# Shaping a minibinder against an anti-sigma F factor antagonist

The target, an anti-sigma F factor antagonist from Lachnospiraceae: MKTENKLEMISPMVKNSGATYRVKEHCLIVELKSDLDHHVSIQVKEHSDRIIQTENIRHVIFDFSNTSFMDSSGIGVIMGRYKQVKFTGGSLAVTGITPPVDRILKISGLYKIIQKYETIKEALNAF

The starting binder, 78 residues long: DEDEEFDEDEFVELFFRVMDYLDAIKEARRRGDHEAMRELIRIAVSNPKARKLFVKLSKLFDPELGEEVEELEEELDQ

Computed backbone of the complex, before any changes:
């Protein structure tokens, strides 16, 4: 598993995973398909860990377009990905933020260390 | 001589520490150990920097815990 295009082209939606994954230009794009609860968070952690370990990932984007809630586990998985890419000078961005998720990110203080964009394309262009 | 500047590494460490306390408190509640819950809350609020984040996250994710933390915080401010 070494090419970003191959992962993107054959990146089938894992059934019951709650997210899809693709790699573009050293950026891991995690498109959430459901709320980021403890179950989805475990899956996202496992899959993103594997991709970051085997691909040359510099940045991570979480797309919240289909997500209206996350719990403390969800924040934990975001912070864990942040730590991983920060070590090599990379960044973590979020996109498609809905008002409930925006409130969670504001109250938790995550906007102090991550950046919000409206779309995946805008986030990719900012890197 | 501004107030303390934002320390990103410190924020990340405090965040994970607060999450550990929230997890431990949830586990203590699950087993009915209310004495352990209160002790963990008291430890979590004893550091002023961790306290602010702990209060915010407890209210956000566990309203019942948030109410208990608010009562304890008022006692500590006496």
């Amino acid at each position: 598993m070494k090419t970003e295009n191959k992962l993107e082209m054959i990146s089938p939606m894992v059934k019951n995973s709650g997210a899809t994954y693709r790699v573009k230009e050293h950026c891991l794009i995690v498109e959430l398909k459901s709320d980021l609860d403890h179950h989805v968070s475990i899956q996202v952690k496992e899959h993103s860990d594997r991709i970051i370990q085997t691909e040359n990932i510099r940045h991570v984007i979480f797309d919240f377009s289909n997500t209206s809630f996350m719990d403390s586990s969800g924040i934990g998985v975001i912070m864990g990905r942040y730590k991983q890419v920060k070590f090599t000078g990379g960044s973590l961005a979020v996109t498609g933020i809905t008002p409930p998720v925006d409130r969670i990110l504001k109250i938790s203080g995550l906007y102090k260390i991550i950046q919000k964009y409206e779309t995946i394309k805008e986030a990719l262009n900012a890197f | 001589d501004e107030d303390e500047e934002f320390d990103e590494d410190e924020f990340v460490e405090l965040f994970f520490r607060v999450m550990d306390y929230l997890d431990a408190i949830k586990e203590a509640r699950r087993r009915g150990d209310h004495e352990a819950m209160r002790e963990l809350i008291r430890i979590a609020v004893s550091n002023p920097k961790a306290r602010k984040l702990f209060v915010k996250l407890s209210k956000l994710f566990d309203p019942e815990l948030g109410e208990e933390v608010e009562e304890l915080e008022e006692e500590l401010d006496q």

The target's site combines a helical stretch from Ser72 to Lys86, another helical region from Arg103 to Ile113, and loop residues Phe69 to Asp71. The binder meets it with helices 1 and 3. Below, residues numbered 69 or higher are the target's, and the rest are the binder's.

All structures and binding outcomes here are computer predictions, not measurements. Each step makes replacements in the best design so far, called the parent, and is judged against it.

## 1. Histidines in helix 1

Does p.Phe11His/p.Met19His enhance binding? No, predicted binding is about the same, and the parent stays.

His11 keeps phenylalanine's contacts with the target's Gly109 and Ile113 and adds a hydrogen bond to the Ser108 backbone. His19 remains against Ser72, now bonding to it and to the Ser73 backbone. Polar groups must shed water to form such bonds, which may cancel the benefit.

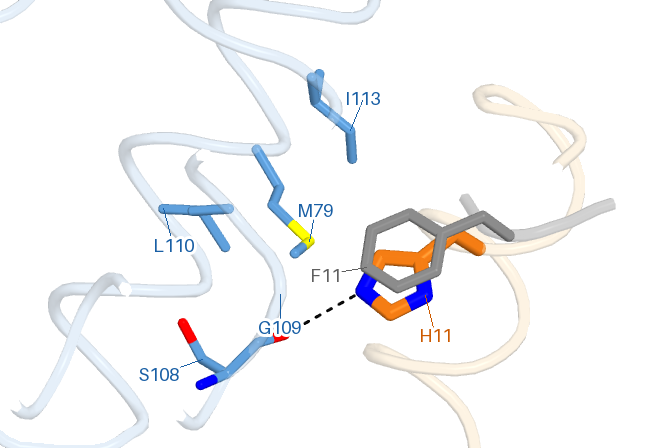
p.Phe11His near Ser108, Gly109 and Ile113, with the old side chain gray, the new one orange and target residues blue. Dashes in these pictures mark polar contacts in a single prediction; only those that persist from model to model count as bonds in the text.

## 2. Positions 15, 56, 57 and 60

True or false: p.Phe15Tyr/p.Lys56Arg/p.Leu57Asn/p.Leu60Lys would outperform the parent. False, it is predicted to do far worse.

The model cannot place this binder reliably, so only the old contacts guide us. Phe15 lies against the target's Ile75, Met79 and Leu110, Leu57 against Ser108, and Leu60 against Ile104 and Ile107, which Lys56 grazes. Bringing polar groups onto this largely oily surface is probably costly.

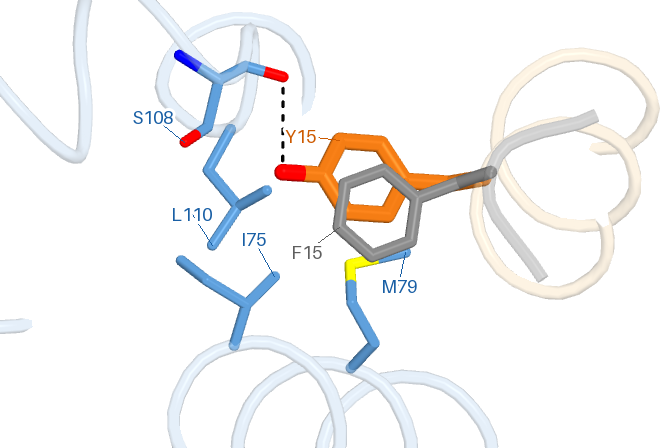
p.Phe15Tyr near the target's Ile75, Met79 and Leu110.

## 3. Positions 8 and 56

Would p.Glu8Leu/p.Lys56Trp help or hurt the interaction? Hurt, and badly, the prediction says.

No trustworthy complex emerges. Leucine cannot reproduce Glu8's hydrogen bond to the target's Tyr82, while tryptophan puts a bulky ring where Lys56 only skims Ile107. Either could be responsible.

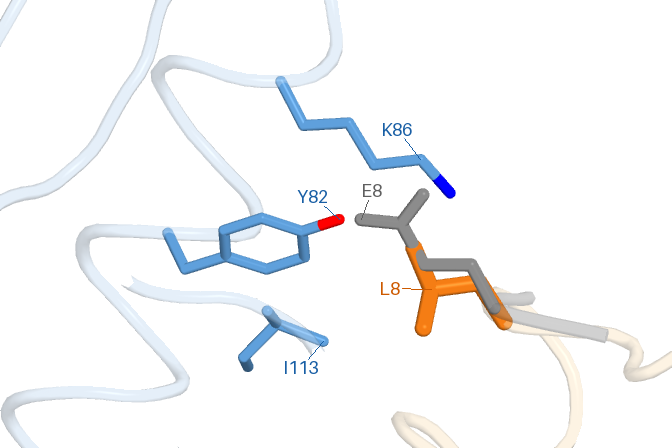
p.Glu8Leu near the target's Tyr82, Lys86 and Ile113.

## 4. Positions 6 and 57

What does p.Phe6Met/p.Leu57Gln do to affinity? It lowers the predicted affinity.

Phe6 rests on the target's Lys112 and Ile113, whereas Met6 just brushes Lys112. Gln57 loosens leucine's contact with Ser108, and the binder's Phe11 loses Ile113. Packing thins in both helices, so neither replacement can be singled out.

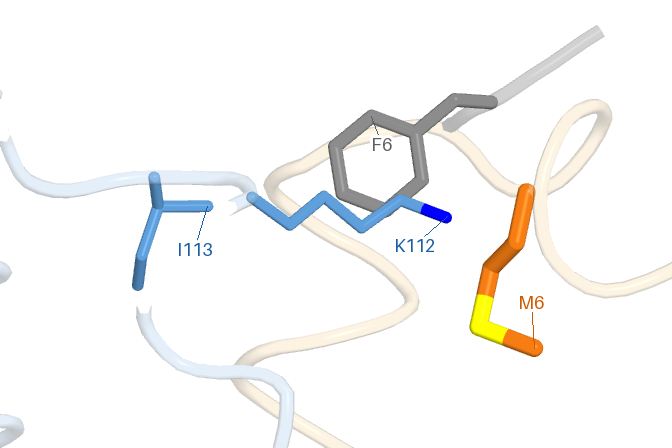
p.Phe6Met near the target's Lys112 and Ile113.

## 5. Positions 12, 16, 53 and 60

Does p.Val12His/p.Phe16Tyr/p.Leu53Pro/p.Leu60Pro strengthen binding? No, predicted binding falls sharply.

The binder's placement becomes uncertain. In the parent, Val12 and Phe16 both meet the target's Met79 and Lys83, Leu53 skirts Ser108, and Leu60 covers Ile104 and Ile107. Proline lacks the amide hydrogen that helical bonding needs, so the prolines may well distort helix 3.

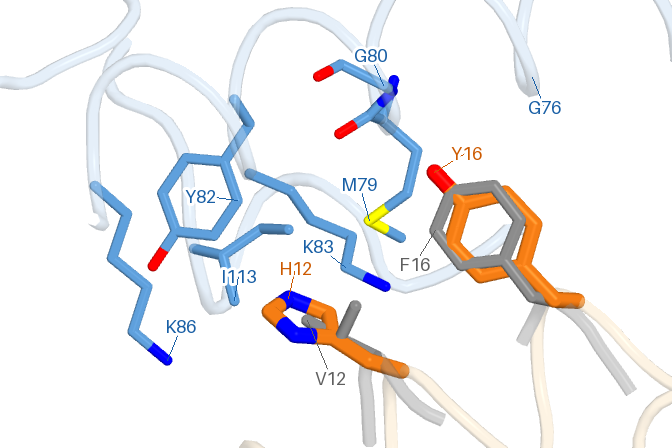
p.Val12His/p.Phe16Tyr near the target's Met79, Tyr82 and Lys83.

## 6. The rings at 11 and 15

True or false: p.Phe11Ser/p.Phe15Trp would beat the parent. False, it is expected to fall short.

There is no dependable structure to inspect. Serine is probably too small to cover the target's Gly109 and Ile113 as Phe11 does, and tryptophan may crowd the space Phe15 occupies among Ile75, Met79 and Leu110.

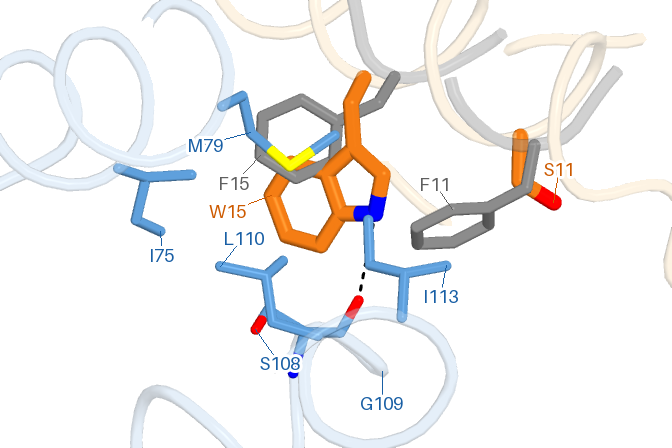
p.Phe11Ser/p.Phe15Trp near the target's Ile75, Met79, Gly109 and Ile113.

## 7. The rings at 15 and 61

Would p.Phe15Leu/p.Phe61Lys help or hurt? It hurts the modelled interaction.

Leu15 retains phenylalanine's partners, the target's Ile75, Met79 and Leu110. Lys61, however, gives up the ring's seat on Asp71, Ser72, Ile75 and Ile104, and merely grazes Phe69 and Asp71. That makes position 61 the likelier cause, despite the acidic residue nearby.

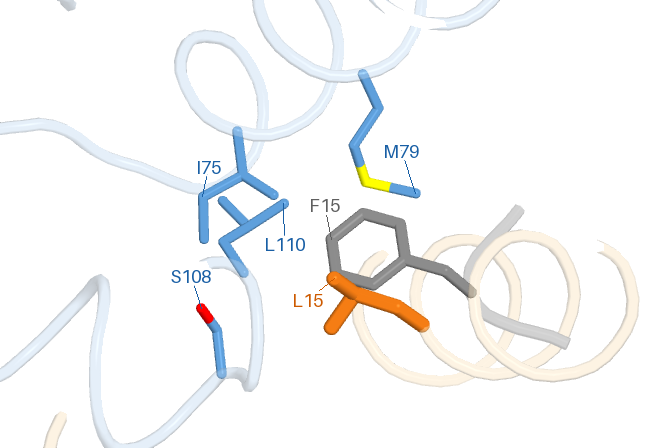
p.Phe15Leu near the target's Ile75, Met79 and Leu110.

## 8. Positions 6, 8, 16 and 57

What happens to affinity with p.Phe6Arg/p.Glu8Phe/p.Phe16Leu/p.Leu57Asn? The computed affinity drops.

Arg6 leaves the target's Lys112 and Ile113. Phe8 trades glutamate's Tyr82 bond and Ile113 contact for a faint touch on Lys112, and Leu16 keeps Met79 but loses Lys83. Asn57 gains a hydrogen bond to the Ser108 backbone, apparently too little to compensate.

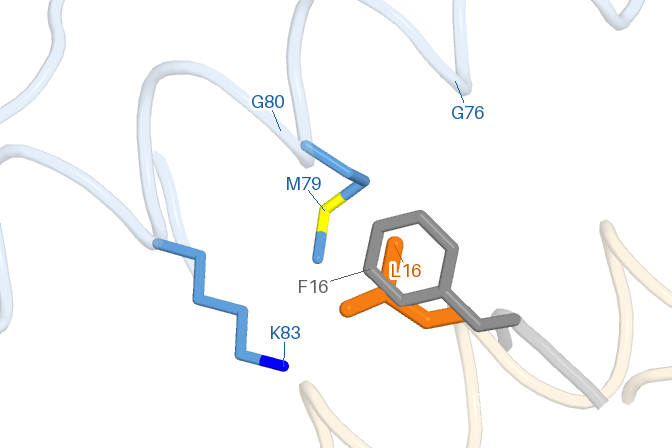
p.Phe16Leu near the target's Met79 and Lys83.

## 9. Positions 4, 16, 26 and 44

Does p.Glu4Asp/p.Phe16Asp/p.Lys26Met/p.Ala44Ile enhance binding? Yes, predicted binding improves, and this becomes the parent.

Where Phe16 leaned on the target's Met79 and Lys83, Asp16 forms a salt bridge with Lys83. Met26 comes just within reach of Ser72, while position 4 and helix 2's position 44 make no lasting target contact before or after. The charge pairing is the most visible explanation, though it is not tested alone.

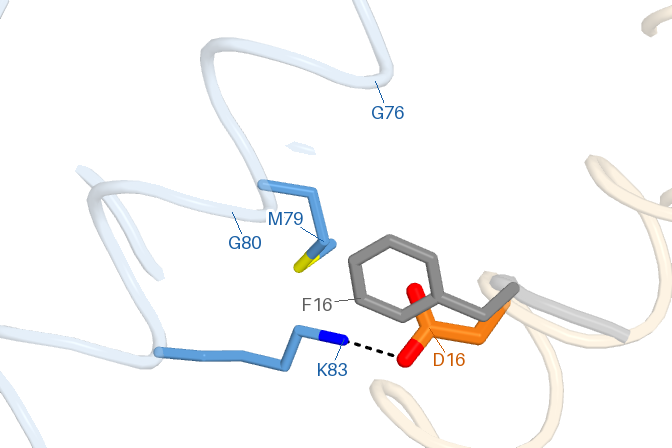
p.Phe16Asp near the target's Met79 and Lys83.

## 10. Along helix 1

True or false: p.Phe6Met/p.Asp16Asn/p.Met19Phe/p.Met26Arg would outperform the new parent. False, it is predicted to underperform.

Asn16 resembles aspartate in shape but has no charge, and the salt bridge to the target's Lys83 disappears. Met6 loses Lys112. Phe19 adds Gly76 to its contacts and Arg26 bonds to Ser72, yet these gains do not suffice. The result is consistent with the charge at 16 mattering.

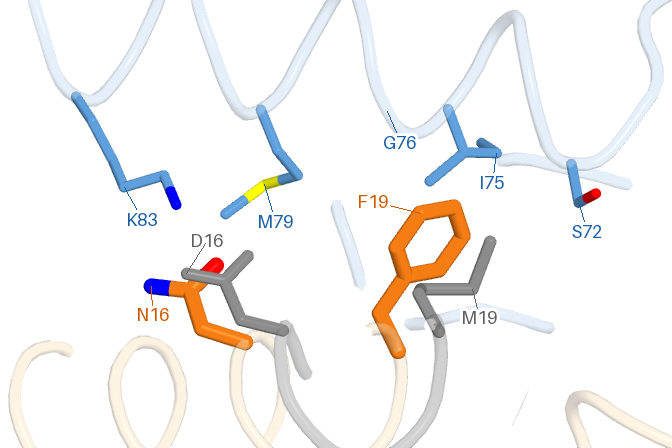
p.Asp16Asn/p.Met19Phe near the target's Ser72, Ile75, Gly76 and Lys83.

## 11. The rings at 6 and 15

Would p.Phe6Glu/p.Phe15Met help or hurt? It helps in the prediction, and both replacements are carried forward.

Glu6 relinquishes the target's Lys112. Met15 holds Ile75, Met79 and Ser108 but releases Leu110, which the binder's Phe11 now reaches, while Val12 gains Ile113. Flexible methionine may let its neighbours settle closer, though Glu6 could contribute too. The ring at 6 appears dispensable.

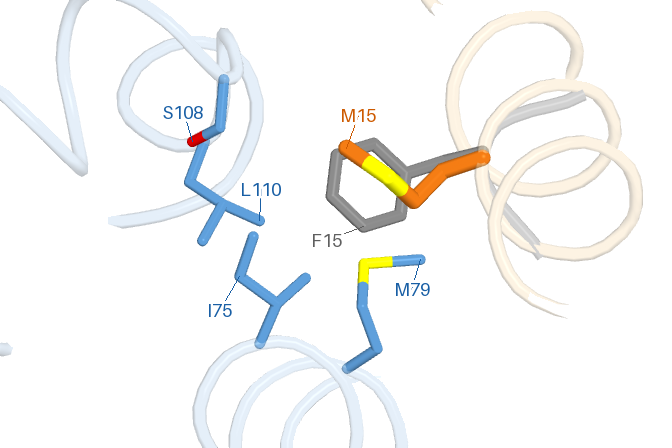
p.Phe15Met near the target's Ile75, Met79, Ser108 and Leu110.

## 12. Positions 15 and 60

What does p.Met15Phe/p.Leu60Ser do to affinity? It lowers the predicted affinity greatly.

Phe15 regains the target's Leu110 and drops Ser108. Ser60 only skims Ile104 and Ile107, which leucine covered, and the binder's Phe61 also loses Ile104. Since earlier parents accommodate Phe15, the small, polar serine is the stronger suspect.

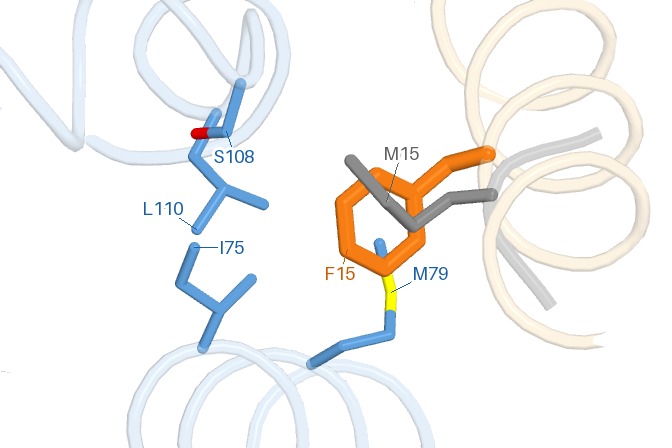
p.Met15Phe near the target's Ile75, Met79, Ser108 and Leu110.

## 13. Positions 7, 12, 56 and 61

Does p.Asp7Tyr/p.Val12Thr/p.Lys56Arg/p.Phe61Leu improve binding? No, modelled binding is much weaker.

Tyr7 turns a marginal contact with the target's Lys112 into a hydrogen bond, and Arg56 stays at the fringe of Ile107. But Thr12, with a hydroxyl in place of a valine methyl, loses Tyr82 and Ile113, and Leu61 falls short of Ile104. Lost hydrophobic packing seems to outweigh the new bond.

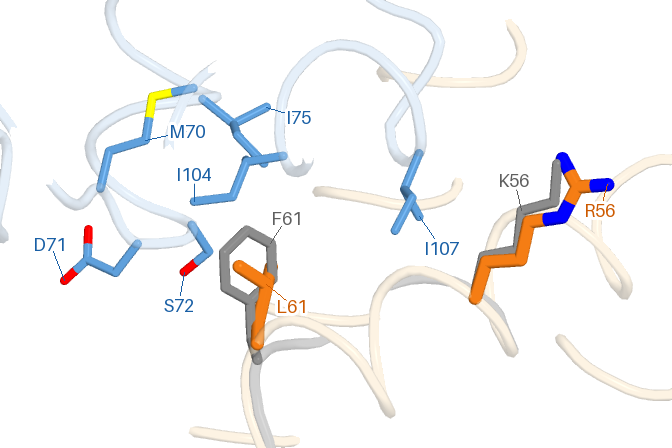
p.Lys56Arg/p.Phe61Leu near the target's Asp71, Ile75, Ile104 and Ile107.

## 14. Isoleucines in helix 1

True or false: p.Glu8Ile/p.Phe11Ile would surpass the parent. False, it is predicted to bind less well.

The parent's Glu8 now forms a salt bridge with the target's Lys86; Ile8 keeps only the Ile113 contact. Phe11 spans Gly109, Leu110, Lys112 and Ile113, but the shorter Ile11 reaches just Lys112. The binder's Met15 shifts toward the vacated surface and leaves Ile75. Both charge and shape probably matter.

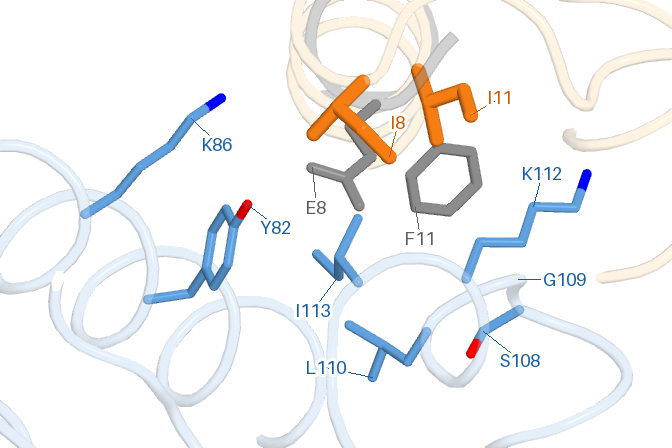
p.Glu8Ile/p.Phe11Ile near the target's Lys86, Gly109, Lys112 and Ile113.

## 15. Positions 11 and 19

Would p.Phe11Tyr/p.Met19Leu help or hurt? It is predicted to help, and the variant becomes the parent.

Tyr11 preserves the ring's contacts and adds hydrogen bonds to the target's backbone at Ser108, Gly109 and Leu110. Leu19 keeps Ile75 and lets go of Ser72. Histidine also bonds to this backbone in step 1, without a net gain, so tyrosine's advantage may lie in combining a full-sized ring with a well-placed hydroxyl. Leu19 may share the credit.

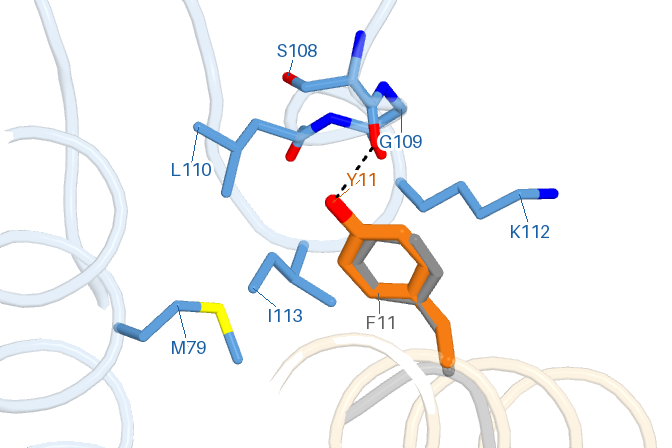
p.Phe11Tyr near the target's Ser108, Gly109, Leu110 and Ile113.

## 16. Positions 12 and 61

How does p.Val12Ile/p.Phe61Trp affect affinity? The expected affinity goes down.

Ile12 meets the same target residues as valine. Trp61 gains a hydrogen bond to the Met70 backbone but loses Ile104, as lysine and leucine do at this position. Phenylalanine may fit this spot best, although crowding by Ile12 cannot be excluded.

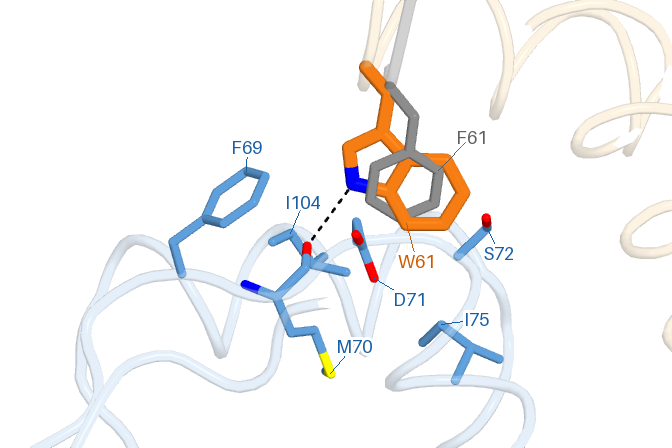
p.Phe61Trp near the target's Phe69, Met70, Ile75 and Ile104.

## 17. Positions 19 and 61

Does p.Leu19Tyr/p.Phe61Leu enhance binding? No, it greatly reduces predicted binding.

The model finds no convincing arrangement, so the new contacts are unknown. In the parent, Leu19 and Phe61 both touch the target's Ile75. Enlarging one while shrinking the other may spoil that shared fit, and Leu61 also features in the large loss at step 13.

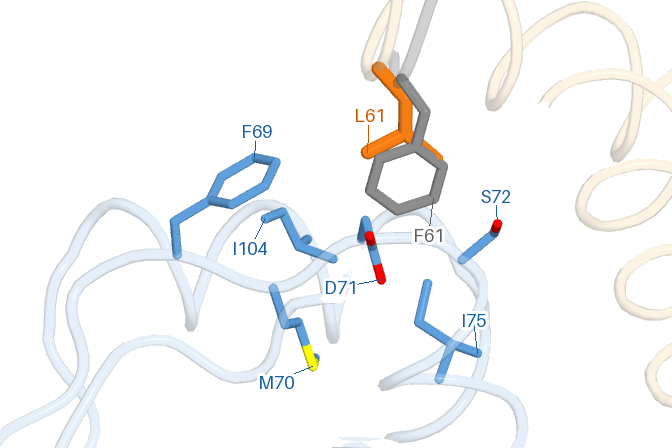
p.Phe61Leu near the target's Phe69, Asp71, Ile75 and Ile104.

## 18. The leucines at 57 and 60

True or false: p.Leu57Trp/p.Leu60Thr would outperform the parent. False, it is predicted to fall far behind.

Trp57 keeps the target's Ser108, bonds to its backbone and reaches Ile75. Meanwhile Thr60 loses Ile104 and hardly meets Ile107, and the binder's Tyr11 loses its bonds to Gly109 and Leu110. The bulky tryptophan may displace Tyr11 while threonine leaves a hydrophobic patch uncovered.

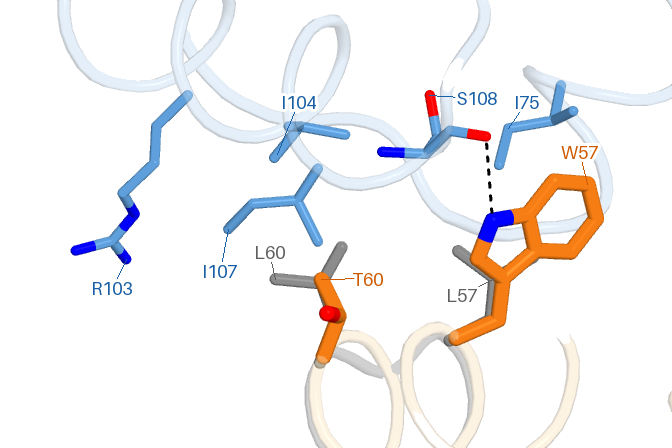
p.Leu57Trp/p.Leu60Thr near the target's Ile75, Ile104, Ile107 and Ser108.

## The best design

The best design comes from step 15 and includes the replacements of steps 9 and 11. It is predicted to bind far better than the start, with a confidently modelled interface.

Its sequence: DEDDEEDEDEYVELMDRVLDYLDAIMEARRRGDHEAMRELIRIIVSNPKARKLFVKLSKLFDPELGEEVEELEEELDQ

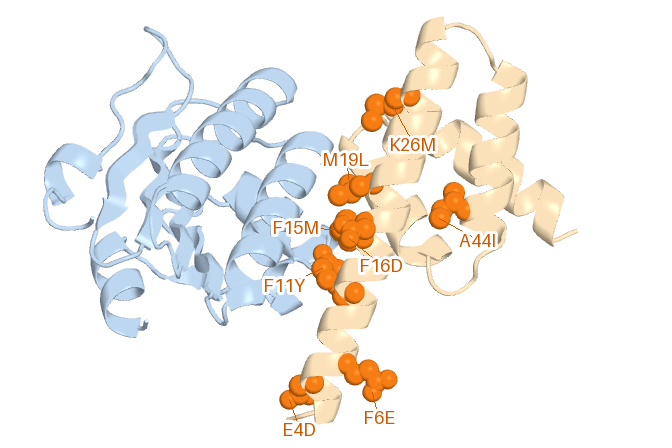
The final complex, with the target pale blue, the binder pale orange and side chains that differ from the start as orange spheres.

## What this target wants

Because replacements always come in groups, preferences at single positions are inferences.

In the binder's helix 1, the predictions favor a hydrophobic centre: Val12 against the target's Met79, Tyr82 and Ile113, Met15 against Ile75 and Met79, and Leu19 against Ile75. They favor tyrosine at 11, covering Ser108 to Ile113 while bonding to the backbone there, and acids at 8 and 16 to pair with Lys86 and Lys83.

In helix 3, they favor Leu57 against Ser108, Leu60 over Ile104 and Ile107, and Phe61 reaching from the Phe69 loop to Ile75 and Ile104. Every variant altering 60 or 61 has weaker predicted binding.

They disfavor polar residues at 60, small side chains at 11, rings larger than phenylalanine at 15, removal of either acid, and proline within helix 3. Above all, they argue against gaining a hydrogen bond at the price of hydrophobic coverage around the target's Ile104.